An arginine, long and positively charged, sits in a loop of the target, a recombinase family protein from Eubacteriales. Helices and strands around it offer leucines, a tryptophan and glutamates.

The target sequence, possibly one domain of the protein: MKTKAYAYIGIKNGSSDSIEHQKKAIKEYCDKRQITDIEYFNVTRNKSVRDSDAYKIMLEKMSEDKGSERIFVALDLSNVTRNLEEWIKIEEDLKRLGVKCHMTANGPIALSPEGFHMLQCNS

The starting binder, a nanobody of 119 residues: QVQLVESGGGLVQAGGTLKLSCAASGSIRNIPFLAWYRQAPGKQRELVASIASDGITNYADSVKGRFTISKDNAENTLYLRMNSLKPEDTAVYYCKALQVRRNPLVYYWGQGTQVTVSS

Modelled complex:
């Protein structure tokens, strides 16, 4: 079984000094899971993430690669977006494509429909 | 494992002000997202406002300029101040936390507080 990692590298204007640190953390994370097929996407956060060319290209490649297990990998949620509404839409994109979500700080992330959580709140 | 309890709902006249509170059972300082949602009868639950751990806020268009989300990390409480209330704001209001734990991320919801705006 082959897994391909689609690595999200968050870039913010004027303070993008963490690119190599993000790549290193993602590489180490994937190596521990024996995932060697990694493609990195540098997504600029100065505008809507979902309007970023890099993000759109990443989704396009995920959709073309349906024959393999695919994961979306980022450092953490704050590296993806500071906008909850954007995160929810990104989550929906990943669920629609059947792509698993991983954060190097946390490991695998369970994605779920917004309405589903209403019935199971307050664990 | 985080418990969220909403309070501050009630009946208010149109044009009025109300402040909702959401008390958390644990620290909210590093929770990536805290949010208020609302659900009117017969409608889907909708995002009203959110606040990220670093204080960046976002609002639904229907409430911009009228509602203010804030948090108090020392008191572990999320707030929603609602000004210029309209009958259309009538709903059950819920707070939500997207908390990061060791594998996996966990979503928490409160039980809700009713807000009714009379014309």
């Amino acid at each position: 079984m082959k897994t391909k990692a689609y690595a999200y590298i968050g870039i913010k204007n004027g303070s993008s000094d963490s690119i190599e640190h993000q790549k290193k953390a993602i590489k180490e994370y994937c190596d521990k899971r024996q995932i060697t097929d990694i493609e990195y996407f540098n997504v600029t956060r100065n505008k809507s993430v979902r309007d970023s060319d890099a993000y759109k290209i990443m989704l396009e490649k995920m959709s073309e690669d349906k024959g393999s297990e695919r994961i979306f990998v980022a450092l953490d949620l704050s590296n993806v977006t500071r906008n909850l509404e954007e995160w929810i839409k990104i989550e929906e994109d990943l669920k629609r494509l059947g792509v698993k979500c991983h954060m190097t700080a946390n490991g695998p992330i369970a994605l779920s429909p917004e309405g589903f959580h209403m019935l199971q709140c307050n664990s | 494992q985080v418990q969220l309890v909403e309070s501050g709902g009630g009946l208010v006249q149109a044009g009025g002000t109300l402040k909702l509170s959401c008390a958390a059972s644990g620290s909210i300082r590093n929770i990536p997202f805290l949010a208020w949602y609302r659900q009117a009868p017969g409608k889907q639950r909708e995002l009203v406002a959110s606040i990220a751990s670093d204080g960046i806020t976002n609002y639904a268009d229907s409430v911009k300029g009228r509602f203010t989300i804030s948090k108090d990390n020392a008191e572990n409480t999320l707030y929603l101040r609602m000004n210029s209330l309209k009958p259309e704001d009538t709903a059950v209001y819920y707070c939500k936390a997207l908390q990061v734990r060791r594998n996996p991320l966990v979503y928490y919801w409160g039980q809700g507080t009713q807000v009714t705006v009379s014309s």

Every structure here is predicted, and every outcome is computed from those structures rather than measured. Numbering is sequential along each chain, not an antibody scheme. Each step makes two replacements in the binder and is compared with the running best, initially the starting design.

## Step 1: positions 50 and 107

What follows from changing serine 50 to isoleucine and tyrosine 107 to glycine? Ser50, in CDR2, rests on target Leu84. Tyr107, in CDR3, hydrogen-bonds to target Glu91 and lies against His117.

Prediction: The variant comes out behind, with no reliable placement on the target. Glycine has neither ring nor hydroxyl, and isoleucine may crowd a small space.

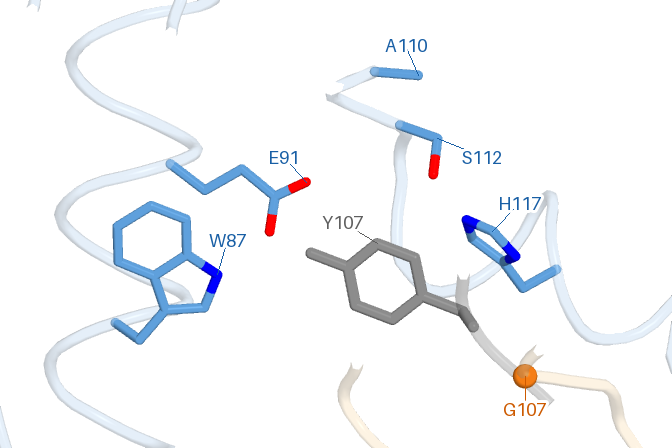
Tyrosine 107 to glycine, overlaid on the earlier pose near target Glu91 and His117, with the old side chain gray, the new orange and target residues blue. These views use one predicted model apiece and draw its polar contacts as dashes; the text follows the consensus of the predictions, so the two can differ.

## Step 2: positions 33 and 104

How do phenylalanine 33 to isoleucine and proline 104 to phenylalanine fare? Phe33, in CDR1, covers target Arg82, Asn83 and Leu84, while Pro104, in CDR3, meets target Ala110.

Prediction: This pair falls behind, and its pose is uncertain. Branched isoleucine may be a poor substitute for a broad, flat ring.

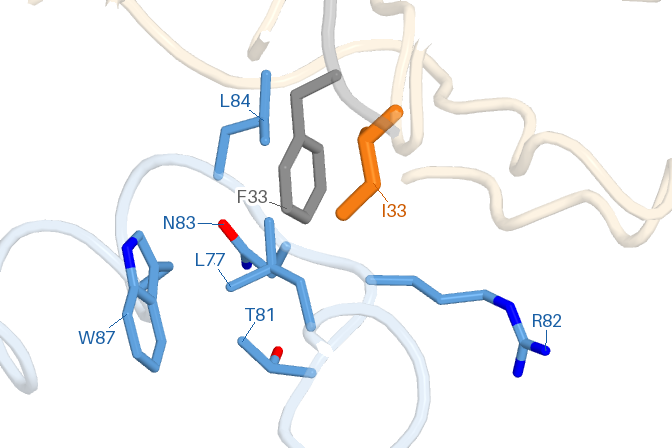
Phenylalanine 33 to isoleucine, with target Arg82, Asn83 and Leu84.

## Step 3: positions 35 and 54

What about alanine 35 to valine with aspartate 54 to glutamate? Ala35, in CDR1, grazes target Leu84. Asp54, in CDR2, forms a salt bridge with target Arg82.

Prediction: The variant comes out behind, without a dependable pose. The charge is preserved, so added size at either position is a possible cause.

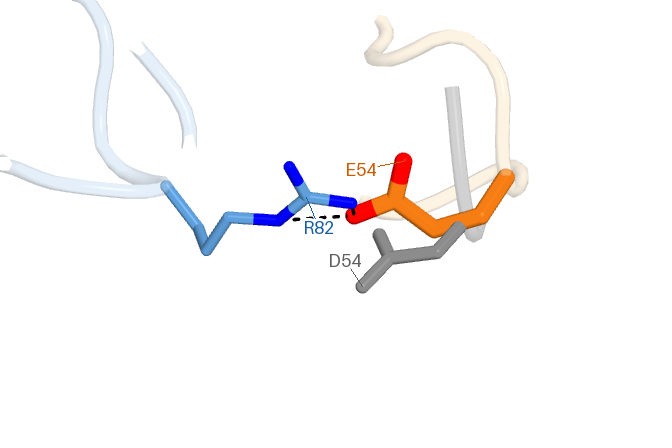
Aspartate 54 to glutamate, with target Arg82.

## Step 4: positions 33 and 100

Where do phenylalanine 33 to serine and valine 100 to isoleucine lead? Phe33 spans target Arg82 to Leu84, and Val100, in CDR3, touches target Leu77 and Asn106.

Prediction: They land behind the starting design, with no convincing complex. Serine probably leaves much of the ring's space empty, though the larger isoleucine may also matter.

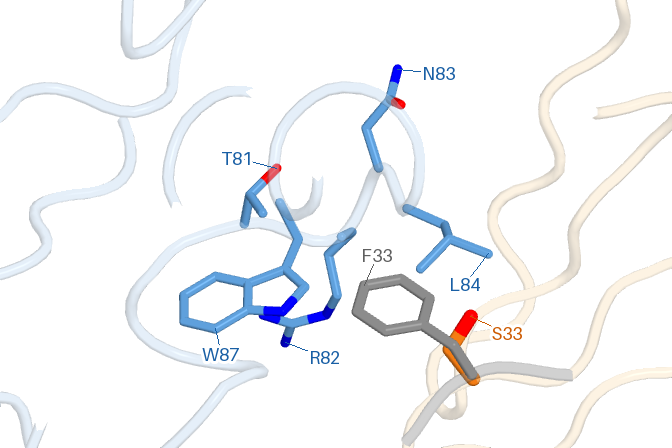
Phenylalanine 33 to serine, overlaid on the earlier pose by target Arg82, Asn83 and Leu84.

## Step 5: positions 32 and 101

What happens with proline 32 to alanine and arginine 101 to serine? Pro32, in CDR1, leans on target Leu77. Arg101, in CDR3, has no consistent partner.

Prediction: The variant comes out ahead and becomes the running best. Ala32 still meets target Leu77, Ser101 brushes Ile109, and binder framework Tyr37 gains a hydrogen bond to target Glu85. Removing a rigid proline or a long, charged side chain may let the binder settle better.

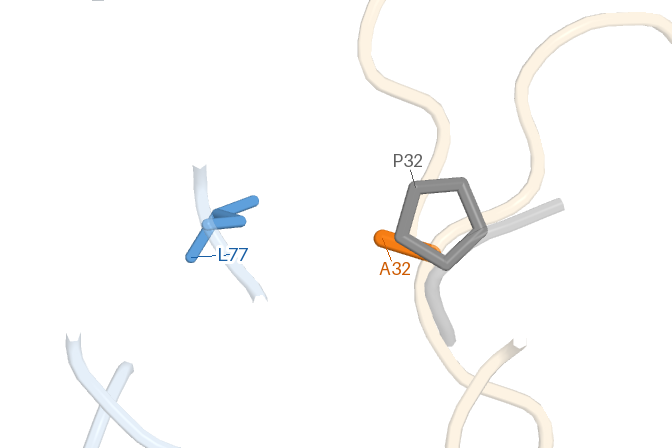
Proline 32 to alanine, with target Leu77.

## Step 6: positions 33 and 107

How does the design respond to phenylalanine 33 to valine and tyrosine 107 to phenylalanine? Phe33 still covers target Arg82 to Leu84. Tyr107 now hydrogen-bonds to target Trp87 and Glu91 and contacts Ile88, Ser112 and His117.

Prediction: It drops far behind, and no pose is trustworthy. Losing a ring at 33 and a hydrogen-bonding hydroxyl at 107 could each contribute.

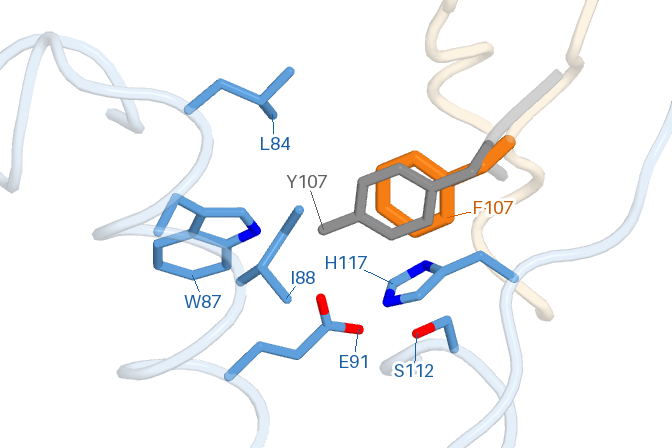
Tyrosine 107 to phenylalanine, overlaid on the earlier pose near target Trp87 and Glu91.

## Step 7: positions 33 and 98

What comes of phenylalanine 33 to leucine and leucine 98 to isoleucine? Phe33 lies along target Arg82 to Leu84, and Leu98, in CDR3, nestles against target Leu84 and Trp87.

Prediction: Far behind is where this variant ends up, its placement unresolved. Both positions stay hydrophobic, which suggests that shape matters around target Leu84.

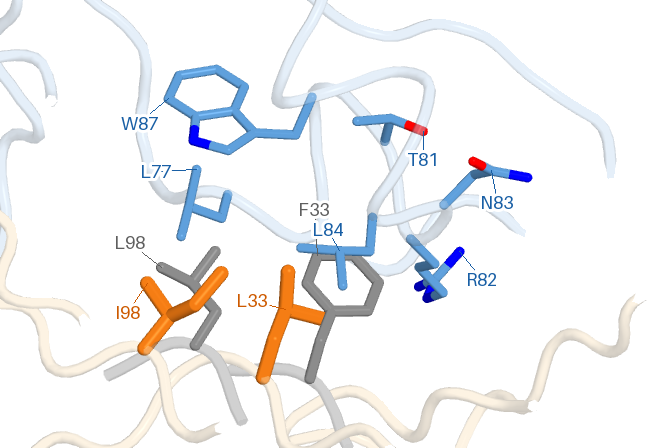
Phenylalanine 33 to leucine and leucine 98 to isoleucine, with target Leu84 and Trp87.

## Step 8: positions 35 and 105

And alanine 35 to leucine with leucine 105 to asparagine? Ala35 just reaches target Leu84. Leu105, in CDR3, sits against target Trp87 and Ile109, and its backbone hydrogen-bonds to that of Ala110.

Prediction: The pair comes out far behind, lacking a credible pose. Polar asparagine seems ill suited to these greasy neighbours, and leucine may overfill position 35.

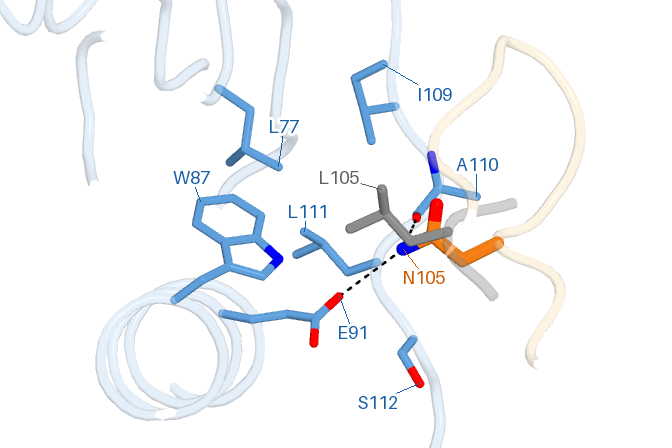
Leucine 105 to asparagine, with target Trp87, Ile109 and Ala110.

## Step 9: positions 33 and 107

What results from phenylalanine 33 to glutamine and tyrosine 107 to phenylalanine? Phe33 contacts target Arg82 to Leu84, and Tyr107 hydrogen-bonds to target Trp87 and Glu91.

Prediction: The variant trails far behind, with no settled pose. As in step 6, one ring and one hydroxyl go together, so their effects cannot be separated.

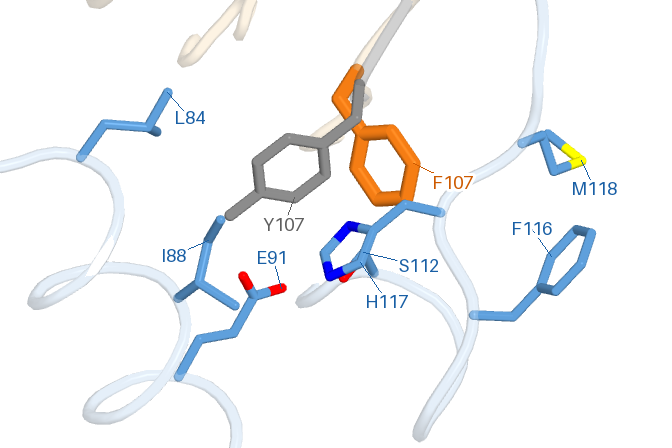
Tyrosine 107 to phenylalanine, overlaid on the earlier pose near target Ile88, Glu91 and His117.

## Step 10: positions 100 and 105

How do valine 100 to threonine and leucine 105 to glycine compare? Val100 touches target Leu77, while Leu105 meets target Trp87 and Ile109 and bonds to Ala110 through the backbone.

Prediction: They come out far behind, and the binder cannot be placed reliably. Both replacements remove nonpolar surface, probably weakening CDR3's packing.

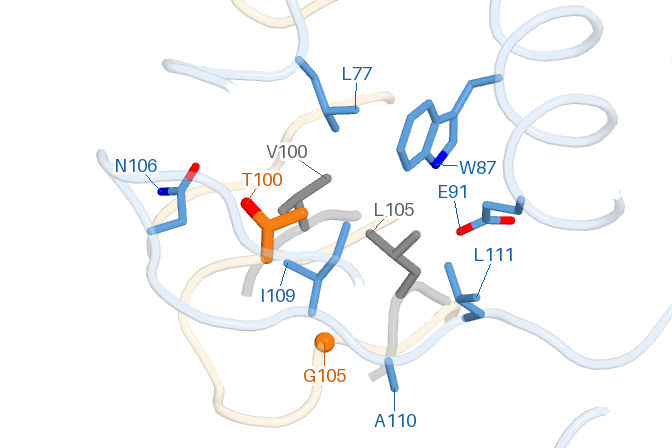
Leucine 105 to glycine and valine 100 to threonine, with target Leu77, Trp87 and Ile109.

## Step 11: positions 103 and 104

What follows from asparagine 103 to glycine and proline 104 to glutamate, both in CDR3? Asn103 makes no lasting contact, and Pro104 rests on target Ala110.

Prediction: This variant moves far ahead and becomes the running best. Gly103 forms a backbone-to-backbone hydrogen bond with target Ala110, Glu104 only skims Ile109 and Ala110, and binder Leu105 gains contact with target Leu111. Adding glycine and removing proline may free the loop to fit the target's backbone.

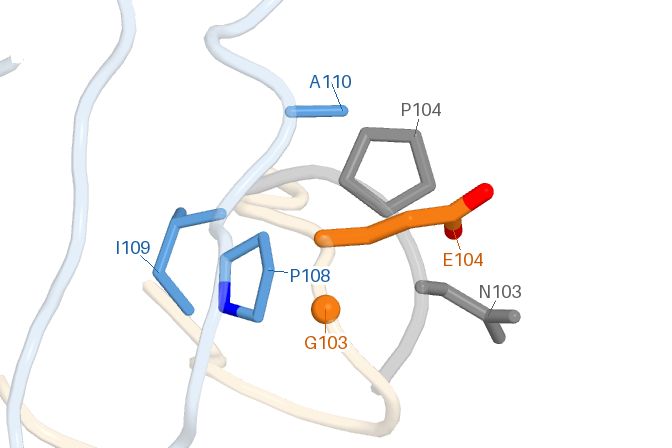
Proline 104 to glutamate and asparagine 103 to glycine, with target Ile109 and Ala110.

## Step 12: positions 52 and 100

What about alanine 52 to glutamate and valine 100 to asparagine? Ala52, in CDR2, lies against target Arg82, and Val100 against target Leu77.

Prediction: The design falls far behind, its pose in doubt. Glutamate complements arginine's charge but may lack room, and asparagine is a poor partner for leucine.

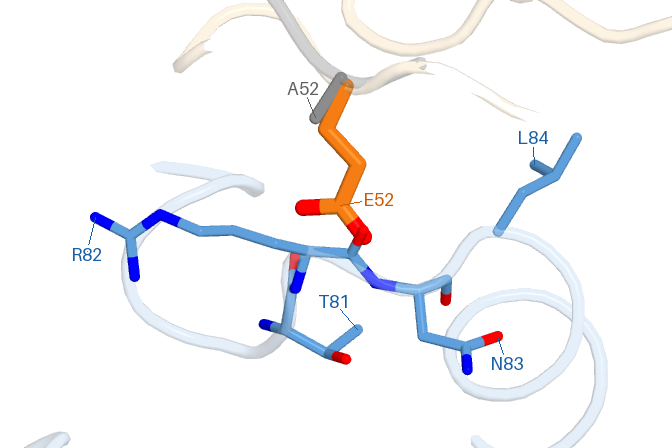
Alanine 52 to glutamate, overlaid on the earlier pose by target Arg82.

## Step 13: positions 56 and 105

Where do isoleucine 56 to arginine and leucine 105 to proline lead? Ile56, in CDR2, touches target Arg82. Leu105 contacts target Trp87, Ile109 and Leu111, with a backbone bond to Ala110.

Prediction: They finish far behind, yielding no dependable complex. The two arginines may repel, and proline has neither leucine's reach nor a backbone NH.

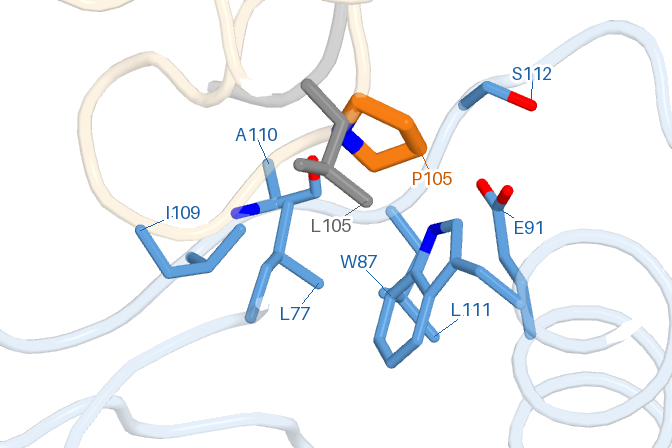
Leucine 105 to proline, overlaid on the earlier pose near target Trp87, Ile109 and Leu111.

## Step 14: positions 33 and 104

How do phenylalanine 33 to methionine and glutamate 104 to aspartate fare? Phe33 covers target Arg82 to Leu84, and Glu104 lightly touches target Ile109 and Ala110.

Prediction: The variant comes out far behind. Yet Met33 keeps those partners and adds target Leu77 and Thr81, Asp104 grazes Ala110, and binder Lys96 reaches target Leu84. The contacts do not explain the drop.

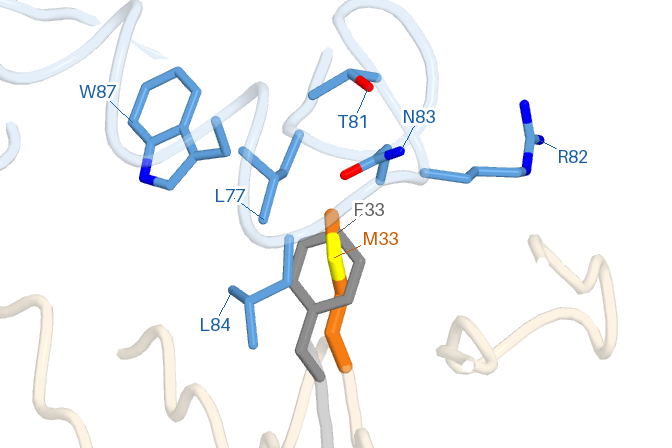
Phenylalanine 33 to methionine, with target Leu77 and Thr81 to Leu84.

## Step 15: positions 33 and 54

What happens with phenylalanine 33 to glutamine and aspartate 54 to leucine? Both original residues contact target Arg82, Asp54 through a salt bridge, and Phe33 also meets Asn83 and Leu84.

Prediction: This pair lands far behind, in a different pose. Gln33 hydrogen-bonds to the backbone of target Asn106 and Pro108 and touches Ile109, while Leu54 brushes target Gly115. Losing both ring and charge probably releases the Arg82 loop.

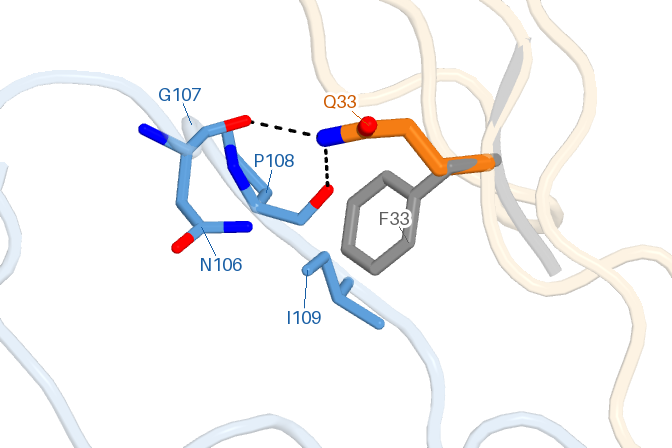
Phenylalanine 33 to glutamine, with the old binder overlaid on the new pose near target Asn106, Pro108 and Ile109.

## Step 16: positions 56 and 58

What comes of isoleucine 56 to aspartate and asparagine 58 to aspartate, both in CDR2? Ile56 leans on target Arg82. Asn58 hydrogen-bonds to that arginine's backbone and to target Asn83.

Prediction: The variant comes out ahead and becomes the running best. Both aspartates form salt bridges with target Arg82, and Asp58 keeps the bond to Asn83. Binder Phe33 gains target Thr81 and Trp87. Binder Asp54 leaves Arg82 and pairs with target Lys12, while binder Leu105 loses its backbone bond to Ala110. The added charge pairing plausibly outweighs the losses.

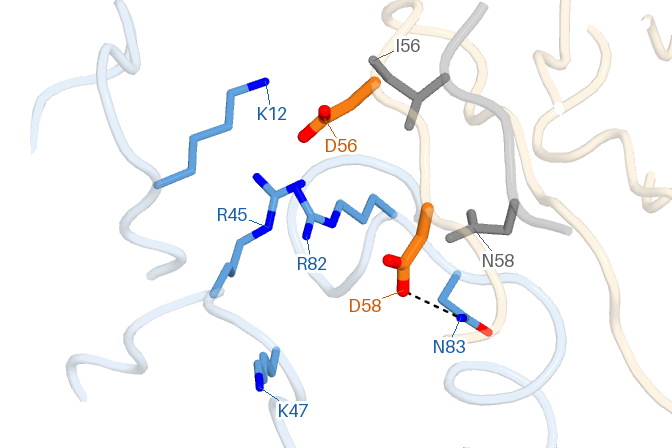
Asparagine 58 to aspartate and isoleucine 56 to aspartate, with target Lys12, Arg82 and Asn83.

## What this target wants

The best design overall carries the replacements from steps 5, 11 and 16. It comes out far ahead of the start in the prediction, with a confidently modelled interface.

Its sequence: QVQLVESGGGLVQAGGTLKLSCAASGSIRNIAFLAWYRQAPGKQRELVASIASDGDTDYADSVKGRFTISKDNAENTLYLRMNSLKPEDTAVYYCKALQVSRGELVYYWGQGTQVTVSS

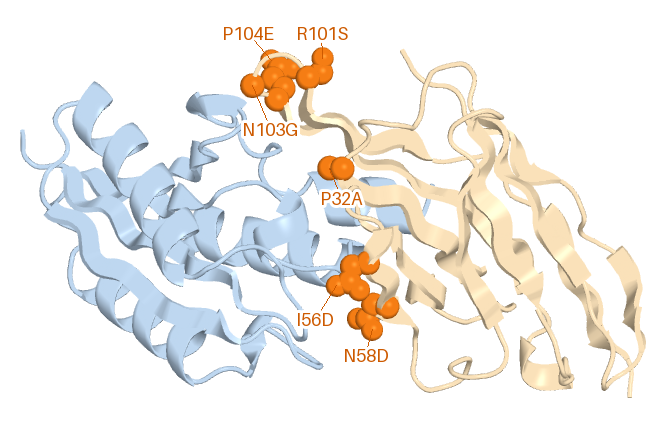
The final complex, target pale blue and binder pale orange, with side chains that differ from the start as orange spheres.

Because replacements come in pairs, each position's role is inferred. The predictions favor aspartates at binder positions 56 and 58 around target Arg82, with Asp54 near target Lys12. They favor keeping Phe33, Leu98, Val100 and Leu105 against the hydrophobic surface formed by target Leu77, Leu84, Trp87 and Ile109. Binder Tyr107 and Tyr37 supply hydroxyls for target Glu91 and Glu85. Ala32 paired with Ser101 is preferred, as is Gly103 with Glu104, the glycine bonding to target Ala110 through its backbone.

The predictions argue against replacing the ring at binder position 33, removing the hydroxyl at 107, enlarging 35, 50 or 52, making 100 or 105 polar, and placing positive charge beside target Arg82.